# Substitutions at a nanobody interface with an SCP2 domain-containing protein

A helical leucine near the end of the target chain lay between aromatic side chains from two loops of the starting nanobody. The target was an SCP2 domain-containing protein from Pseudomonadota, possibly a single domain of it. All structures and effects described here were computed rather than measured, and each outcome reflects how a structure prediction model rated the interface.

Target sequence: MIEKLPELVNNNEALIRRGRWLNDVFLVEVGEIQYLVHVAAGRVECVETGPFVMPSWTFAIRGSEATWTRFWQSVPAPGDNDLFALRKTGEMTIEGNLKPFMANLIYVKEVLAMPRLLDDKT

Starting nanobody: EVQLLESGGGEVQPGGSLRLSCAASGFTFSDYYMSWYRQAPGKQREWVSTIFADGFTVYAESVKGRFTISRDNAKNTLYLQMSSLRAEDTAVYYCARISADYYDGDFRFEKVWGQGTLVTVKP

Residues were numbered sequentially along each chain, without an antibody scheme, making that leucine target Leu117. Each step made one substitution in the template, the best design up to that point.

## CDR3 beside target Leu117

Ile98Trp made the nanobody far less likely to bind, by the model. The CDR3 isoleucine had only grazed target Leu117, and with tryptophan the complex could not be placed with confidence. The large indole may not have fitted the available space.

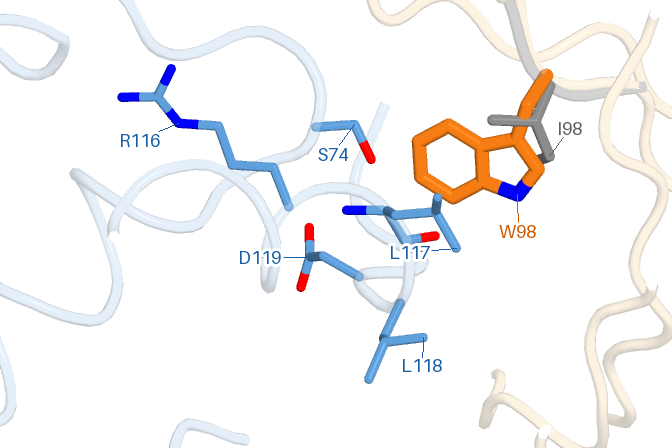
Ile98Trp is overlaid on the template's pose near target Ser74 and Arg116 to Asp119, with the old side chain gray, the new one orange and target residues blue. Only one of the repeated predictions is pictured each time, with dashes for its possible hydrogen bonds; the discussion ignores those that don't recur across predictions.

Ile98Leu also sharply lowered the predicted likelihood of binding, and again no reliable pose emerged. Leucine matches isoleucine in size, so bulk could not explain both results. The light contact with target Leu117 explained little, but isoleucine's branching next to the backbone may have supported the shape of CDR3.

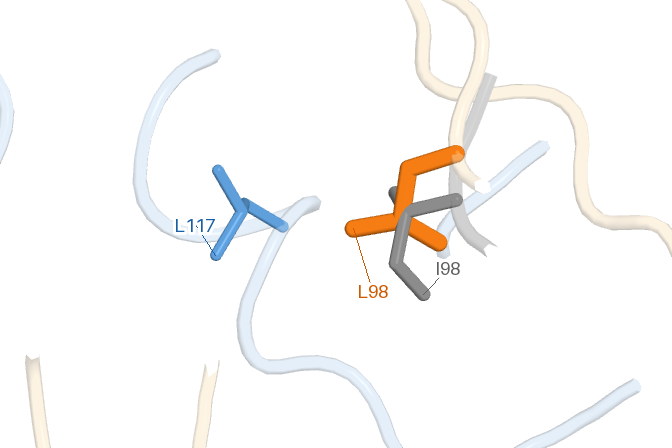
Ile98Leu is shown beside target Leu117.

## CDR2 and the target's N-terminal region

With Asp54Asn, the design was far more likely to bind in the model and became the template. The aspartate had made no stable target contact, whereas asparagine lay against target Asn11 and hydrogen-bonded to its backbone and side chain. An amide can donate hydrogen bonds that a carboxylate cannot, which plausibly contributed. The pose also shifted: binder Tyr33 gained a hydrogen bond to target Asn12, while binder Tyr37 lost its contacts with target Asp119 and Asp120.

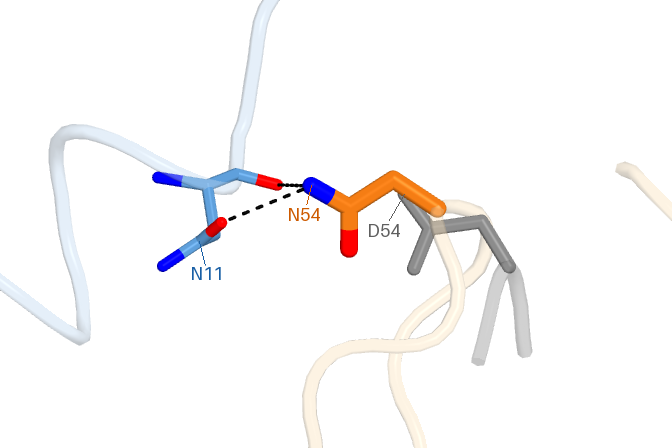
Asp54Asn is shown with target Asn11.

Phe56Thr left binding less likely, according to the model. Phenylalanine had rested against target Glu7 and Asn11; threonine hydrogen-bonded to Asn11 but no longer reached Glu7. The pose moved, and binder Asn54 lost its bond to the side chain of target Asn11. The new polar contact apparently did not make up for the ring's broad surface.

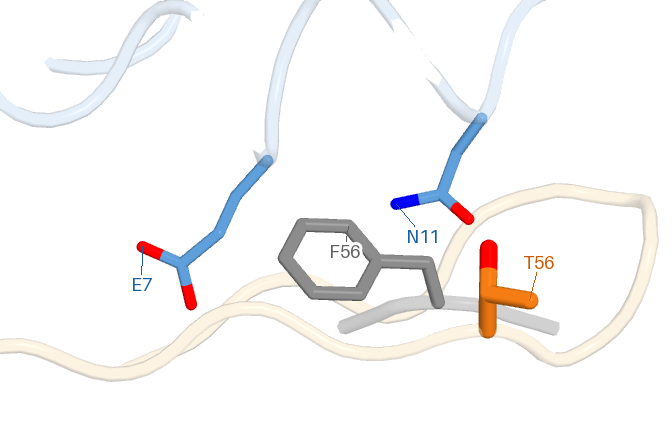
Phe56Thr appears beside target Glu7 and Asn11.

The model rated Phe52Met less likely to bind than the template. The ring had bridged target Leu8, Asn11 and Leu117, whereas methionine, in a shifted pose, kept only the first two. A rigid aromatic group seemed better suited to spanning these two segments of the target.

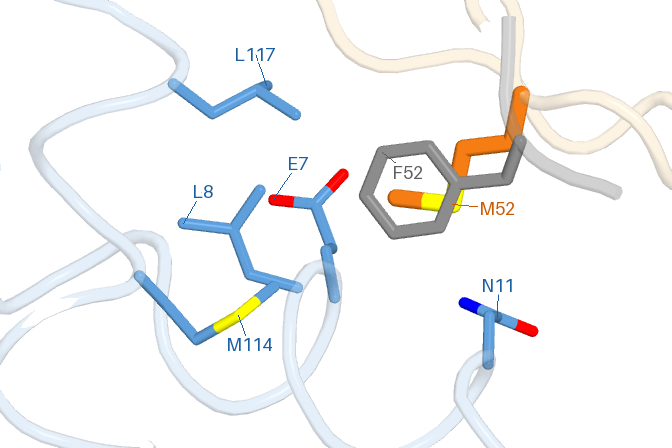
Phe52Met is shown among target Glu7, Leu8, Asn11, Met114 and Leu117.

## The CDR3 and CDR2 flanks

Asp101Thr raised the modelled likelihood of binding and was carried forward. Neither residue at this CDR3 position contacted the target consistently, so direct contacts did not explain the gain. Elsewhere, binder Tyr37 bonded to the backbone of target Asp119, and binder Trp47 and Tyr59 engaged target Lys4, while binder Asn54 lost part of its contact with target Asn11. An indirect effect of loop shape or charge was possible.

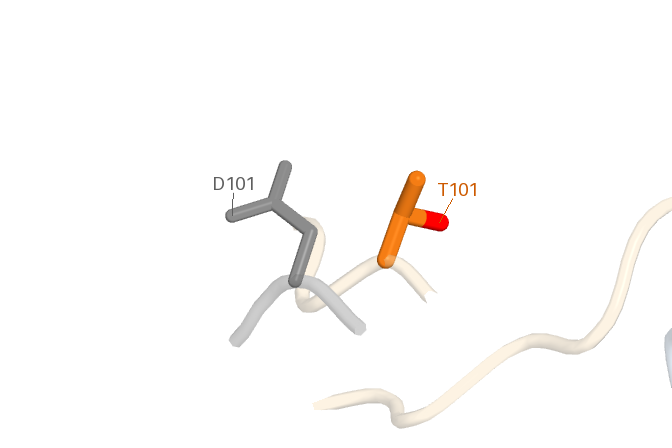
Asp101Thr is shown with no target residue near enough to draw.

Phe56Ala gave a design less likely to bind, by the model. Alanine still touched target Asn11 but lost Glu7, although binder Val58 now reached that glutamate. Both smaller replacements at position 56 had thus given up the same contact, suggesting that the reach of the ring mattered.

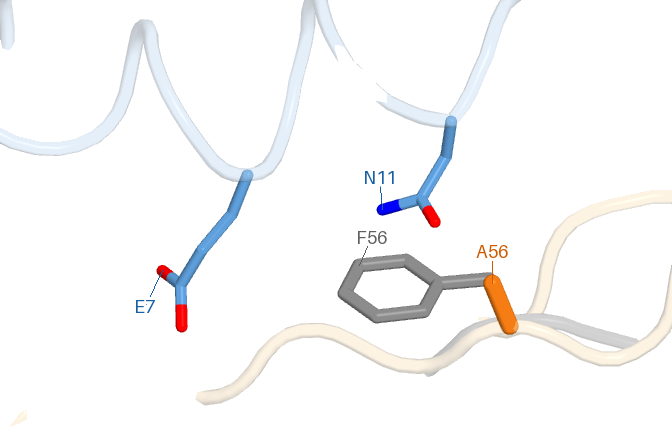
Phe56Ala is shown with target Glu7 and Asn11.

## Around the target's C-terminal helix

After Phe107Leu in CDR3, predicted binding was more likely, and this variant became the template. Phenylalanine had touched target Lys109, Glu110 and Ala113. Leucine kept only Ala113 of these, along with the main-chain hydrogen bond to target Arg116. Binder Tyr102, however, now lay against target Glu110 and hydrogen-bonded to it, so the smaller side chain may have made room for a neighbor's polar contact.

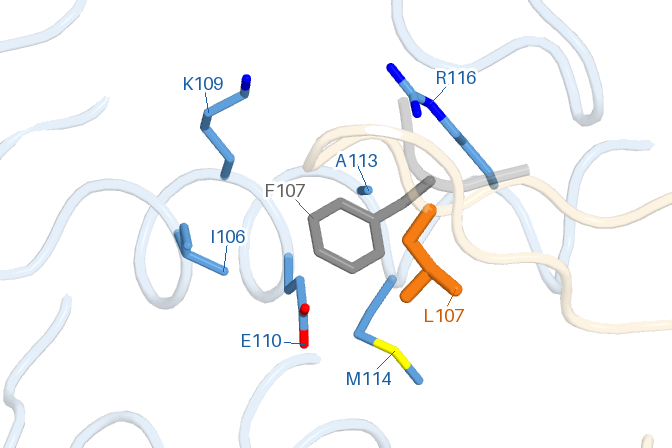
Phe107Leu appears with target Ile106, Lys109, Glu110, Ala113, Met114 and Arg116.

Tyr33Arg in CDR1 reduced the computed chance of binding. Both side chains contacted target Leu117, but binder Ile98 lost its contact with that leucine, and binder Asn54 its bond to target Asn11. New hydrogen bonds from binder Tyr37 and Lys111 to the leucine's backbone did not compensate. An aromatic ring was probably a better partner for this nonpolar side chain than a flexible, charged group.

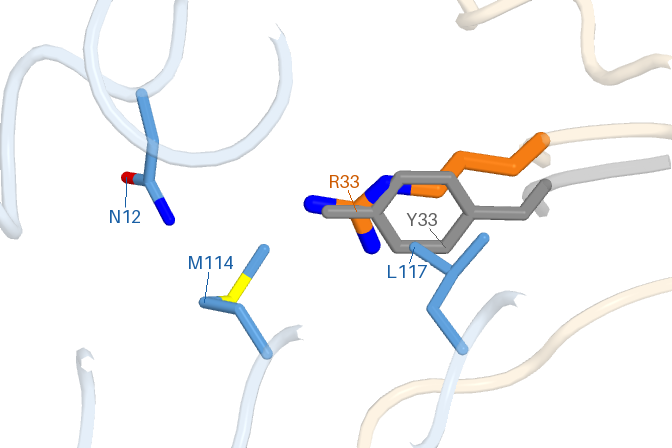
Tyr33Arg is shown near target Asn12, Met114 and Leu117.

Thr50Gly was far less likely to bind, as modelled. The CDR2 threonine had sat against target Leu117, and glycine made no lasting contact. Removing the side chain may have left a cavity or loosened the strand leading into the loop.

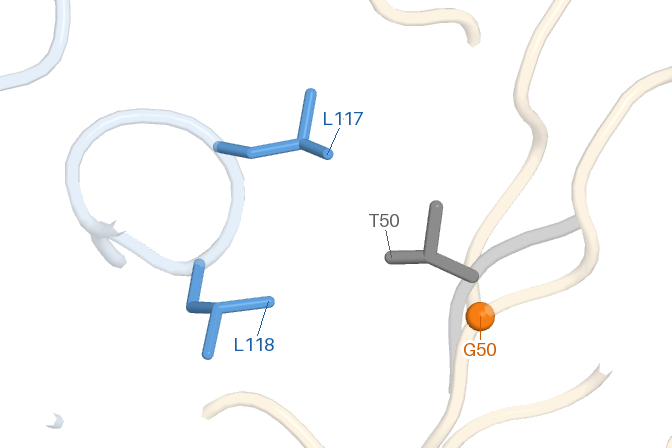
Thr50Gly is shown beside target Leu117 and Leu118.

## CDR2 and CDR3 across the site

Val58Ile left the predicted likelihood of binding about the same, and valine was retained. Valine had touched target Lys4 and Glu7, isoleucine only Glu7. The contact of binder Thr50 with target Leu117 and the bond from binder Asn54 to target Asn11 also disappeared, so neither loss alone seemed enough to explain the declines in other steps.

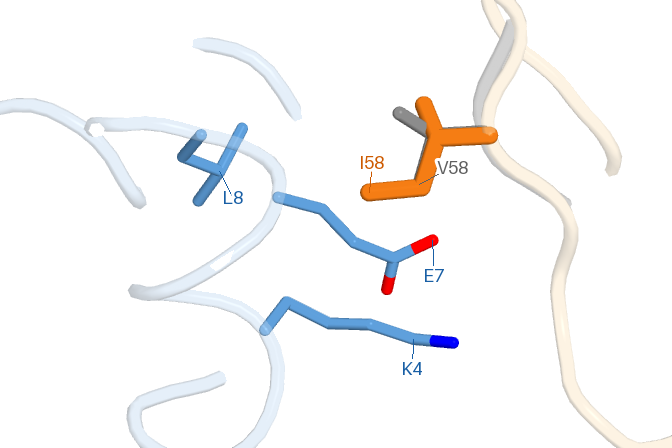
Val58Ile appears with target Lys4, Glu7 and Leu8.

Phe109Gln made binding much less likely in the model. The CDR3 ring had nestled against target Met114, Arg116 and Leu117 while its main chain hydrogen-bonded to target Ser74. Glutamine yielded no dependable arrangement of the complex, which suggested that a polar amide could not replace this hydrophobic anchor.

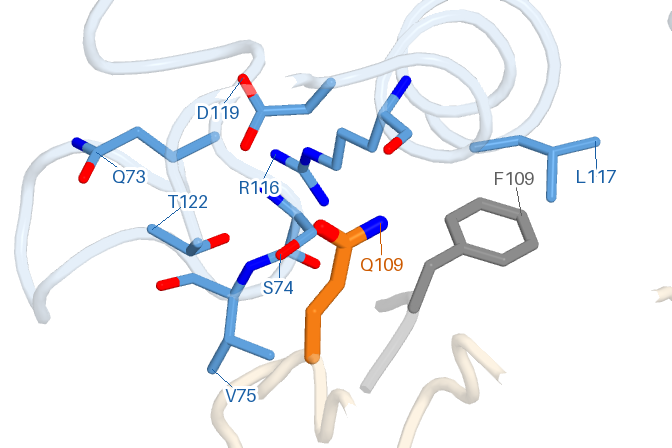
Phe109Gln is overlaid on the template's pose near target Ser74, Val75, Arg116 and Leu117.

For Thr50Phe, the modelled chance of binding fell steeply. Phenylalanine still touched target Leu117, and the few contact changes elsewhere did not account for so large a drop. Together with the glycine result, this pointed to a space suited to a small side chain, underfilled by glycine and crowded by a ring.

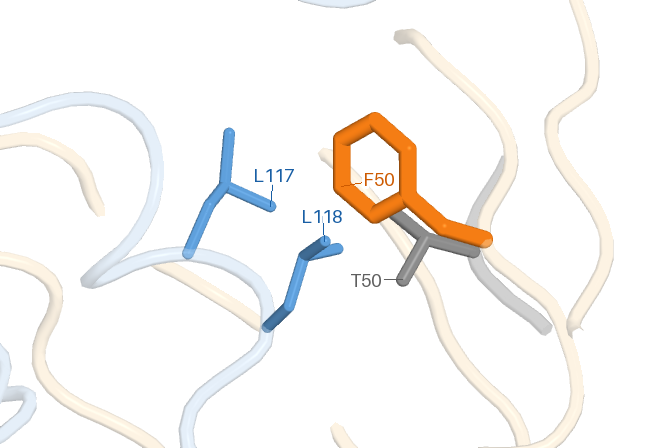
Thr50Phe is shown with target Leu117 and Leu118.

## CDR3 along the target's Ser74 loop

Phe109Met was less likely to bind by the model, though the penalty was smaller than for glutamine. Methionine preserved the backbone pairing with target Ser74 and the contacts with target Arg116 and Leu117, but missed Met114. Nonpolar character appeared sufficient to hold the pose, with the ring filling the site more completely.

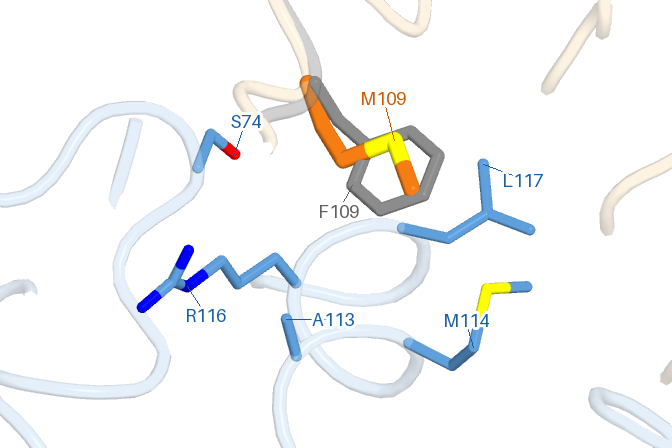
Phe109Met is shown among target Ser74, Ala113, Met114, Arg116 and Leu117.

Glu110Trp in the binder made no clear difference to the predicted chance of binding and was not adopted. Both residues leaned on target Val75. Tolerance of so large a change in size and charge suggested that this contact depended little on side-chain chemistry.

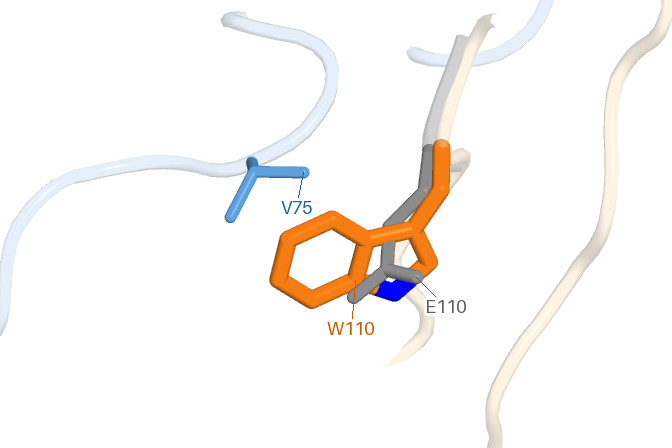
Binder Glu110Trp appears beside target Val75.

The Arg108Gln variant was, by the model, about as likely to bind as the template, which stayed unchanged. Glutamine touched target Val75 and Pro76 just as arginine had, implying that the positive charge was dispensable against these nonpolar residues.

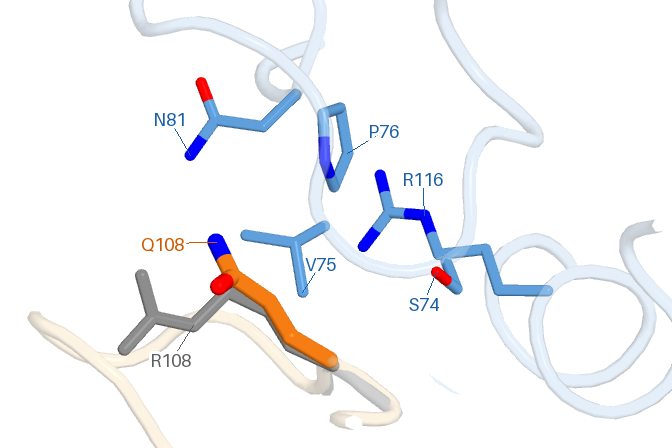
Arg108Gln is shown with target Ser74, Val75, Pro76, Asn81 and Arg116.

## The whole interface

The best design carried Asp54Asn/Asp101Thr/Phe107Leu. By the model it was far more likely to bind than the starting nanobody, and its interface was predicted with confidence.

Final nanobody: EVQLLESGGGEVQPGGSLRLSCAASGFTFSDYYMSWYRQAPGKQREWVSTIFANGFTVYAESVKGRFTISRDNAKNTLYLQMSSLRAEDTAVYYCARISATYYDGDLRFEKVWGQGTLVTVKP

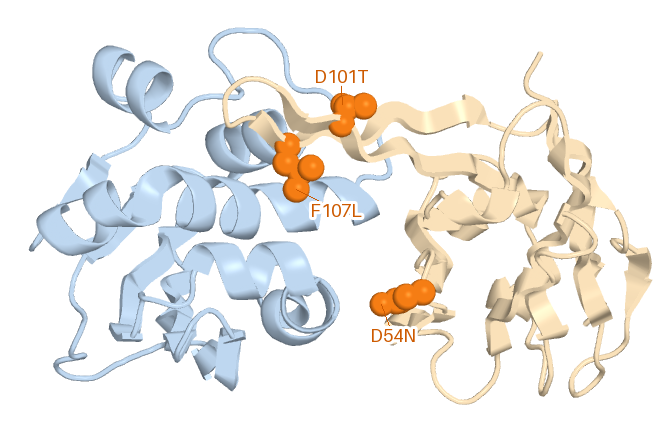
The final complex is shown with the target pale blue, the binder pale orange and the Asp54Asn/Asp101Thr/Phe107Leu side chains as orange spheres.

The predictions favored a closely fitted, largely nonpolar surround for target Leu117: aromatic rings at binder positions 33, 52 and 109, isoleucine at 98 and a small threonine at 50. Near target Glu7 and Asn11, they preferred a ring at binder position 56 and a neutral hydrogen-bond donor at 54. In CDR3, leucine was favored over phenylalanine at 107 and threonine over aspartate at 101. Binder Glu61 and Asp106 formed salt bridges with target Lys4 and Arg116, respectively, but were not varied, while binder positions 58, 108 and 110 each tolerated the one substitution tried.

The predictions weighed most heavily against replacing binder Ile98, even with leucine, removing or greatly enlarging the side chain at 50, and placing a polar amide at 109. They also disfavored giving up the rings at binder positions 33, 52 and 56.